The target is an HNH endonuclease with this sequence: MTPKKKDRITSIKNSSKKKKLENPDLSGFFRLMLEELSTIRMSMTGKAIHFPTVCNVCHILPKRLYKSVATCRDNIVFLHESEHTVFDMYLDRMEFDKLETEFPFVWKYAVKKVLDMESRGMIKERGRLIIEIIDRYDRRKD

The starting nanobody, numbered sequentially like the target: QVQLQESGGGLVQAGGSLRLSCAASGNINSGDRWGWYRQAPGKEREFVAAILPDGSTNYADSVKGRFTISRDNAKNTVYLQMNSLKPEDTAVYYCASDNQRYWGQGTQVTVSS

A model of the two together, with the target as the first chain:
């Protein structure tokens, strides 16, 4: 029952028993996030989001690489589609200077949430992104 | 869960001031972003102001220089000081917490000319 917003058939070939859904827990999580955003209809930066979609639900730590927090609300920011694409590009390339200057409010929030989740032991994965964020921003290491 | 309650709304003459409060009950995350939003009759809800735990702020252009958001983390409360009020500021004002996850019921602000 994916109700709703799955409009195109995706290649869900890796699920041995399912052909249409990726991860039921993740799909349910996105539904909850869209319900929340449909009430607000606004990005974290104050831009209007007239027709919320999964493109407006941005994972701070990418869901594919950080499965331990993929369904964690603290790992989510709501962004306009144009913001999300640029934010993800800088994040993927670890261009922290650009995140700081072009998304100052969003990135301060995101770093705080990542460090909070890390301090609570919620992040199991040790990918390059989490290591670089800790190295750059965790003042307790000084 | 978190429950938010706004207070401090009312009727005020143009040019006047009001101070809104939003008190949170329940478990608040330390990294919470707080914000104020407003909705006038027949219009979509719009952003007014936001504040992060470190005091960083952001304002809608229509209220810059007139409104000030602040927070008291010890009291789990956020404030909106509204000065130089205009009839265009008339709306129901909503408080939101945790990246817009939790919302209050709203408080009416009416600015008469």
């Amino acid at each position: 029952m994916t109700p709703k917003k799955k409009d195109r058939i995706t290649s869900i070939k890796n699920s041995s028993k399912k052909k249409k859904l990726e991860n039921p827990d993740l799909s349910g999580f996105f539904r909850l996030m869209l319900e929340e955003l449909s009430t607000i209809r606004m990005s974290m930066t104050g831009k209007a989001i007239h027709f919320p979609t999964v493109c407006n639900v941005c994972h701070i730590l990418p869901k594919r690489l950080y499965k331990s927090v993929a369904t964690c609300r603290d790992n989510i920011v709501f962004l306009h589609e144009s913001e999300h694409t640029v934010f993800d590009m800088y994040l993927d390339r670890m261009e922290f200077d650009k995140l700081e200057t072009e998304f100052p409010f969003v990135w301060k929030y995101a770093v705080k949430k990542v460090l909070d989740m890390e301090s609570r032991g919620m992040i199991k994965e040790r990918g390059r992104l989490i290591i670089e964020i800790i190295d750059r921003y965790d003042r307790r290491k000084d | 869960q978190v429950q938010l309650q706004e207070s401090g709304g009312g009727l005020v003459q143009a040019g006047g001031s009001l101070r809104l409060s939003c008190a949170a009950s329940g478990n608040i995350n330390s990294g919470d972003r707080w914000g104020w939003y407003r909705q006038a009759p027949g219009k979509e809800r719009e952003f007014v102001a936001a504040i992060l735990p470190d005091g960083s702020t952001n304002y809608a252009d229509s209220v810059k220089g007139r409104f000030t958001i602040s927070r008291d983390n010890a009291k789990n409360t956020v404030y909106l000081q509204m000065n130089s009020l205009k009839p265009e500021d008339t709306a129901v004002y909503y408080c939101a917490s945790d990246n817009q996850r939790y919302w209050g019921q709203g408080t009416q602000v009416t600015v008469s000319s």

All structures and binding outcomes here are predicted by a model, and none has been measured experimentally.

The first variant is G31A in CDR1, and it ranks better than the start. Gly31 only grazes target Lys112, whereas the alanine's methyl group rests against target Asp116. Binder Pro53 also settles against target Lys112, and binder Asn99 gains a hydrogen bond to target Tyr109. A small side chain probably helps seat this loop. G31A is kept, making this the running best.

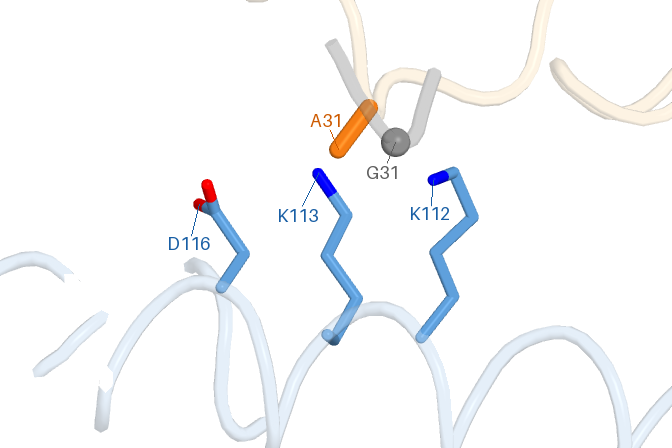
G31A near target Lys112, Lys113 and Asp116, with the old residue in gray, the new one in orange and target residues in blue. Each close-up shows one of several predicted models, with close polar atoms joined by dashes; only those that persist from model to model count as bonds in the text.

With N58Y in CDR2, predicted affinity falls. Asn58 lies against target Phe105, but the tyrosine variant cannot be placed reliably on the target, so its contacts are unknown. The ring may be too bulky for this spot. Asn58 stays.

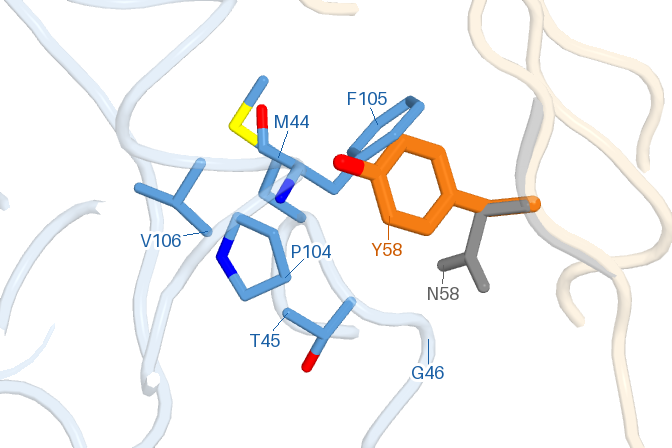
N58Y laid onto the earlier design's pose, with target residues including Met44, Gly46 and Phe105.

D54S, also in CDR2, ranks far worse. Asp54 forms a salt bridge with target Lys108, and with serine there the model finds no dependable binding pose. Serine can make hydrogen bonds but cannot balance a lysine's charge, which suggests that the charge pair helps anchor CDR2. The change is dropped.

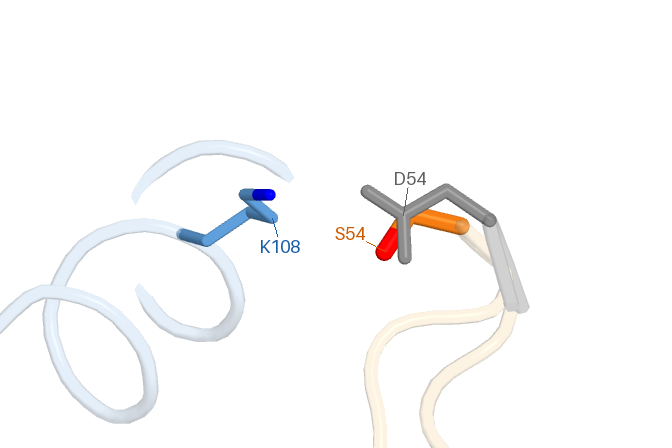
D54S laid onto the earlier design's pose, beside target Lys108.

R33F/Q100Y comes out far ahead in the prediction. In CDR1, Phe33 gives up the arginine's hydrogen bond to the backbone of target Met44 but still lies against target Met44, Phe105 and Tyr109. That largely nonpolar patch plausibly suits a neutral ring better than a charged group. In CDR3, Gln100 hardly reaches target Arg73 in the running best, while Tyr100 contacts target Ile40, Ser43 and Phe78 and hydrogen-bonds to the Ser43 backbone. Binder Asn99 trades its hydrogen bond to target Tyr109 for contact with target Phe78. The changes arrive together, so neither can take the credit alone. Both join G31A in the running best.

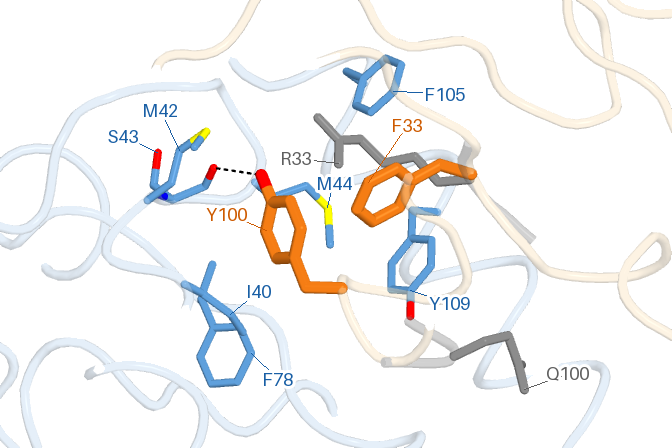
R33F/Q100Y with the old binder laid onto the new pose, among target residues including Ile40, Ser43, Met44, Phe78, Phe105 and Tyr109.

Y100I sends computed binding sharply down. Isoleucine still touches target Ile40 and Phe78, but both the packing and the hydrogen bond at target Ser43 disappear. Elsewhere, binder Asp98 loses a salt bridge to target Lys113, and binder Asn99 leaves target Phe78. New framework contacts, from binder Glu44 to target His50 and binder Phe47 to target Met42, evidently do not compensate. Tyr100 stays.

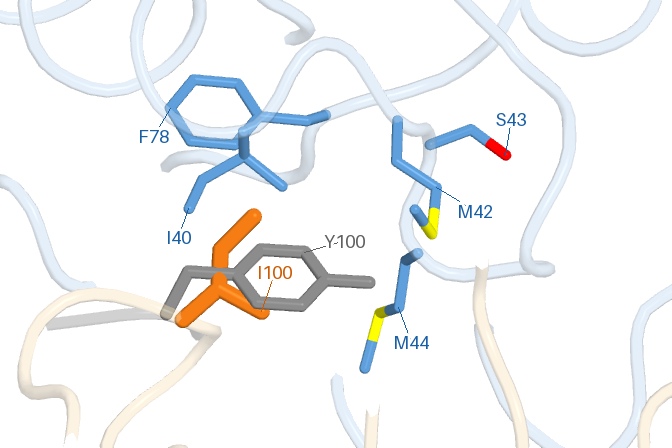
Y100I with target Ile40, Met42, Ser43, Met44 and Phe78.

Y100L ranks worse than the running best. Leucine keeps only the contact with target Ile40, and binder Asn99 again comes away from target Phe78. Hydrophobicity alone seems a poor substitute for tyrosine's ring and hydroxyl, so the change is dropped. The contacts do not clearly explain why leucine costs less than isoleucine.

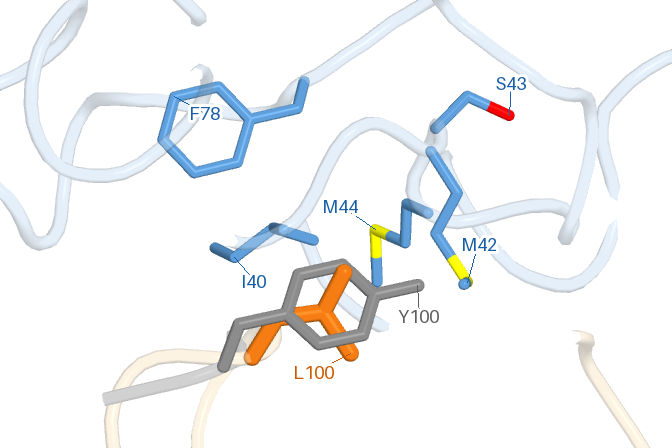
Y100L beside target Ile40, Met42, Ser43, Met44 and Phe78.

Y100D is strongly disfavored by the calculation. Aspartate also reaches only target Ile40. Binder Asn99 loses target Phe78, and the salt bridge between binder Asp54 and target Lys108 breaks. A short, charged group is probably a poor match for this mostly nonpolar surface. All three replacements lose the hydrogen bond to target Ser43, and Tyr100 is retained.

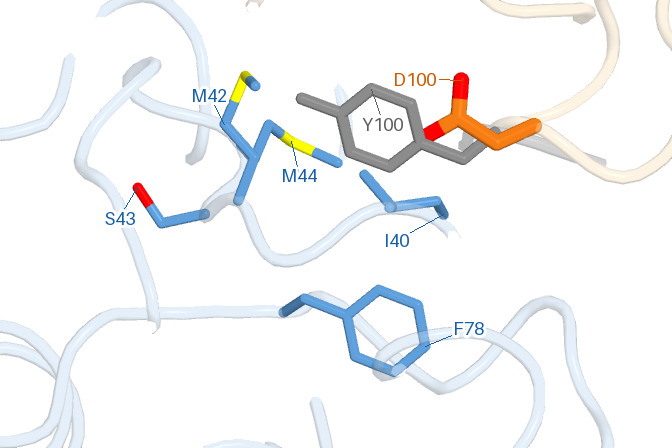
Y100D shown with target Ile40, Met42, Ser43, Met44 and Phe78.

F33S comes out behind in the prediction. Where phenylalanine spans target Met44, Phe105 and Tyr109, serine touches only Tyr109. Binder Asp98 also loses its backbone hydrogen bond to target Arg73, and binder Asn99 its contact with target Phe78. Serine is likely too small and polar to cover the patch, and Phe33 stays.

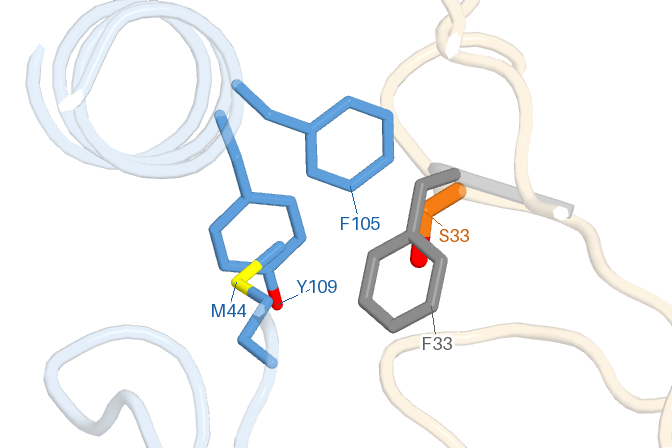
F33S with target Met44, Phe105 and Tyr109.

For I51Y in CDR2, predicted affinity falls steeply. Ile51 only brushes target Phe105, and the tyrosine makes no consistent target contact. The whole pose shifts: binder Phe33 leaves target Phe105 and Tyr109, and binder Asp32 loses its salt bridge to target Lys113, which now has the like-charged binder Arg101 nearby. Binder Phe47 does gain contact with target Met42. Position 51 may matter mainly by supporting the nanobody's binding loops. The change is discarded.

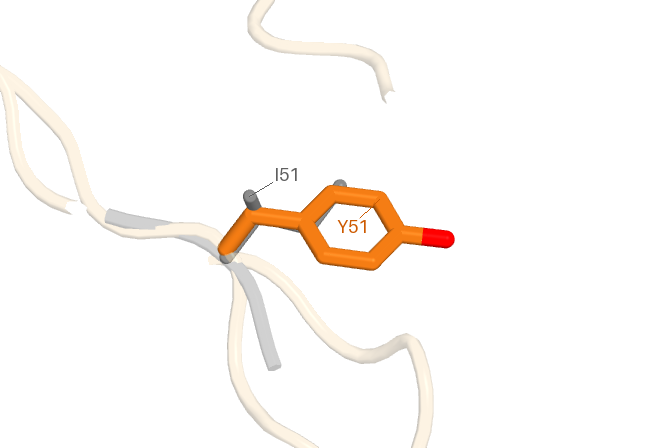
I51Y with the old binder laid onto the new pose and no target residue close enough to draw.

L52M/D54L ranks far worse. In the running best, Leu52 nestles against target Phe105, Lys108 and Tyr109, while Asp54 pairs with that same lysine. The variant has no trustworthy pose to compare. Losing the charge would fit the D54S result, but the methionine's share cannot be separated out. Neither change is kept.

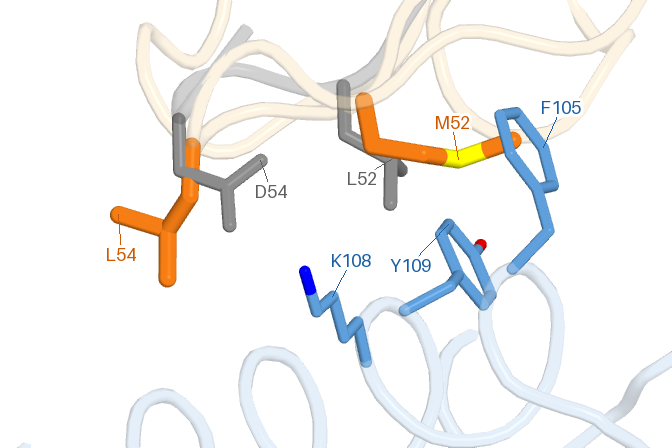
L52M/D54L laid onto the earlier design's pose, with target Phe105, Lys108 and Tyr109.

With S30E/A31L in CDR1, computed binding goes down. In the running best, Ser30 grazes target Lys112, and Ala31 lightly touches target Tyr109, Lys112 and Lys113. Neither new residue holds a stable target contact, despite the lysines a glutamate might pair with, and binder Phe33 loses target Met44. The larger side chains may unseat the loop, though either change could be responsible. Both are dropped.

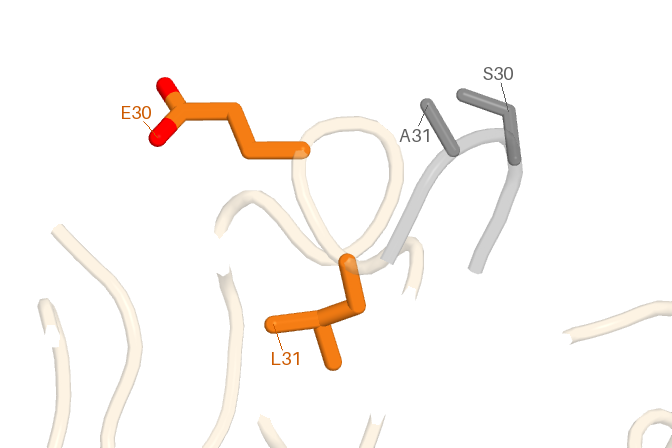
S30E/A31L with the old binder laid onto the new pose and no target residue near enough to show.

S56A in CDR2 is disfavored by the calculation. Removing the hydroxyl removes a hydrogen bond to target Lys108, and the alanine leans on target Phe105 instead. Binder Tyr100 picks up target Met42, but binder Leu52 and Pro53 lose target Tyr109 and Lys112, respectively. Ser56 probably helps binder Asp54 hold the lysine, and it stays.

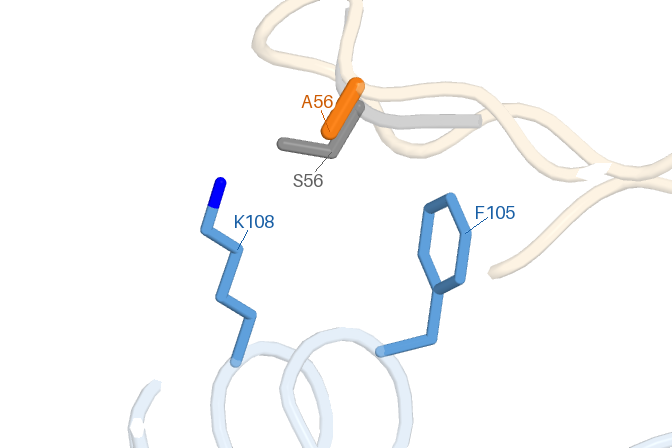
S56A with target Phe105 and Lys108.

F33L leaves predicted affinity about level. Leucine keeps target Phe105 and Tyr109 while giving up target Met44, and binder Tyr100 gains contact with target Met42. Set beside the serine result, this suggests that position 33 needs nonpolar bulk but not necessarily an aromatic ring. The running best keeps Phe33.

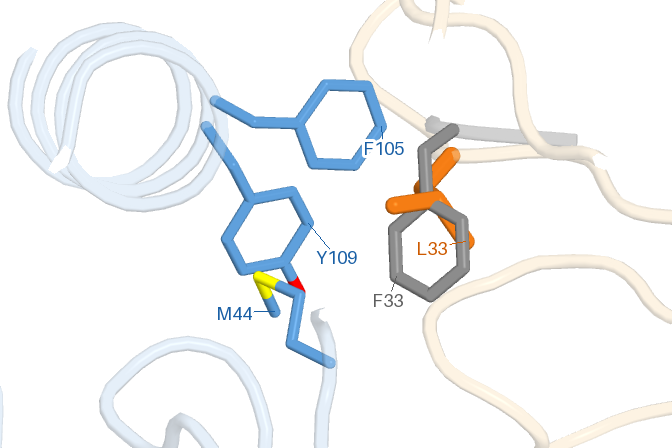
F33L beside target Met44, Phe105 and Tyr109.

I51L/N99T comes out far behind in the prediction. Leu51 skims target Phe105 much as isoleucine does, so the visible difference is in CDR3. Asn99 hydrogen-bonds through its backbone to target Arg73, bonds to the backbone of target Ile76, and rests against target Phe78 and Tyr109. Threonine manages only a faint touch on Arg73. Binder Glu44 loses a salt bridge to target Arg41, binder Arg101 leaves target Arg73, and binder Trp103 gains target Ile40. The lost Asn99 network is a plausible cause, but neither change is tested alone. Both are discarded.

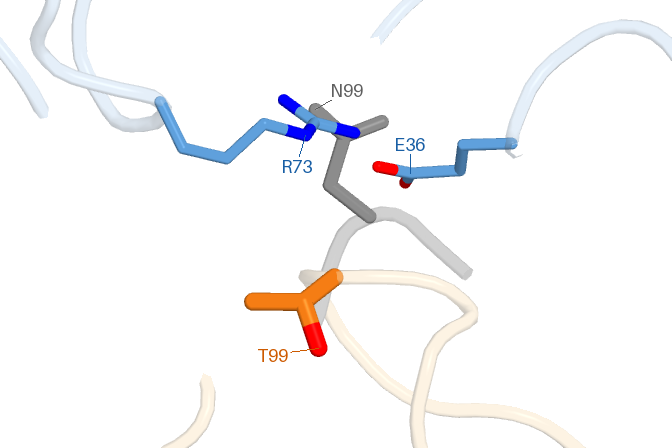
N99T with the old binder laid onto the new pose, near target Glu36 and Arg73.

L52K makes predicted affinity fall sharply. Leucine sits against target Phe105, Lys108 and Tyr109, whereas the lysine variant cannot be positioned with confidence. A positive charge would probably be unwelcome on a largely nonpolar surface beside the target's own lysine. Leu52 stays.

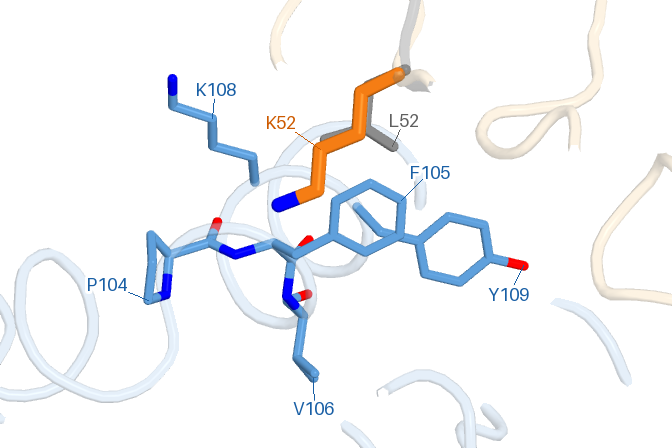
L52K laid onto the earlier design's pose, with target residues including Phe105, Lys108 and Tyr109.

A31T ranks better than the running best. In place of alanine's light contacts, threonine presses against target Lys112 and Asp116 and hydrogen-bonds to target Lys113. A compact side chain with a hydroxyl seems well suited to this charged face of the helix. The change is kept.

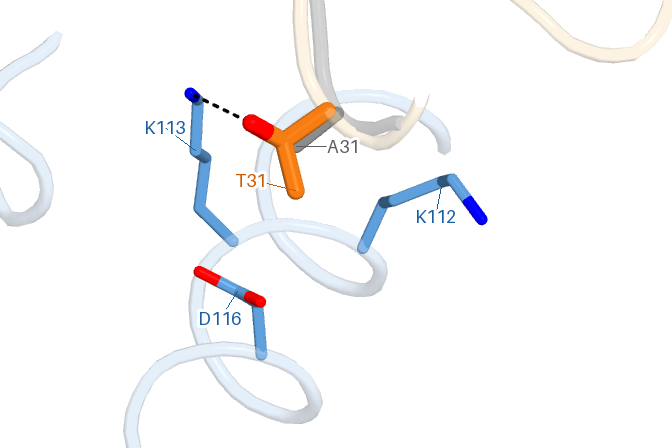
A31T with target Lys112, Lys113 and Asp116.

The best design overall carries G31T/R33F/Q100Y, ranks far better than the start and has a confidently predicted interface. Its sequence is: QVQLQESGGGLVQAGGSLRLSCAASGNINSTDFWGWYRQAPGKEREFVAAILPDGSTNYADSVKGRFTISRDNAKNTVYLQMNSLKPEDTAVYYCASDNYRYWGQGTQVTVSS

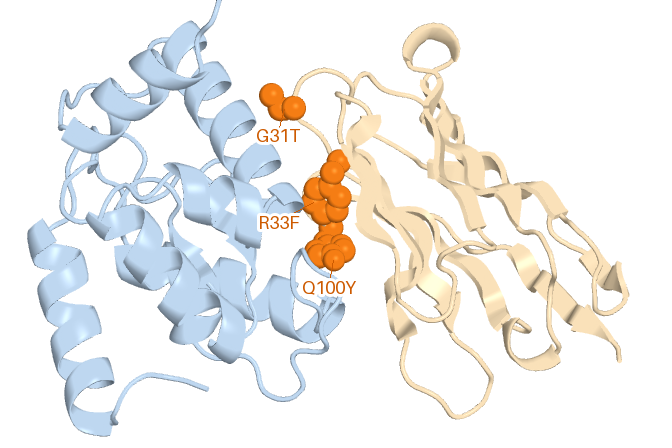
The whole final complex, with the target in pale blue, the binder in pale orange and the G31T/R33F/Q100Y side chains as orange spheres.

Against this target, the predictions favor nonpolar cover over target Phe105 and Tyr109, supplied by binder Leu52 and by phenylalanine or leucine at binder position 33. The charged residues along the same helix appear to want polar partners. Binder Asp54 and Ser56 engage target Lys108, while binder Asp32 and the compact, hydrogen-bonding Thr31 engage target Lys113.

In CDR3, the predictions favor tyrosine at position 100, which in the final design lies across target Ile40, Met42 and Ser43 and hydrogen-bonds to the Ser43 backbone. Binder Asn99, bonded to target Arg73 and Ile76, also looks worth keeping, though that evidence comes from a double change.

The changes to avoid, by these calculations, are aliphatic or acidic residues at binder position 100, serine at 33, lysine at 52, tyrosine at 51 or 58, the bulkier S30E/A31L pair, and removal of either polar partner of target Lys108.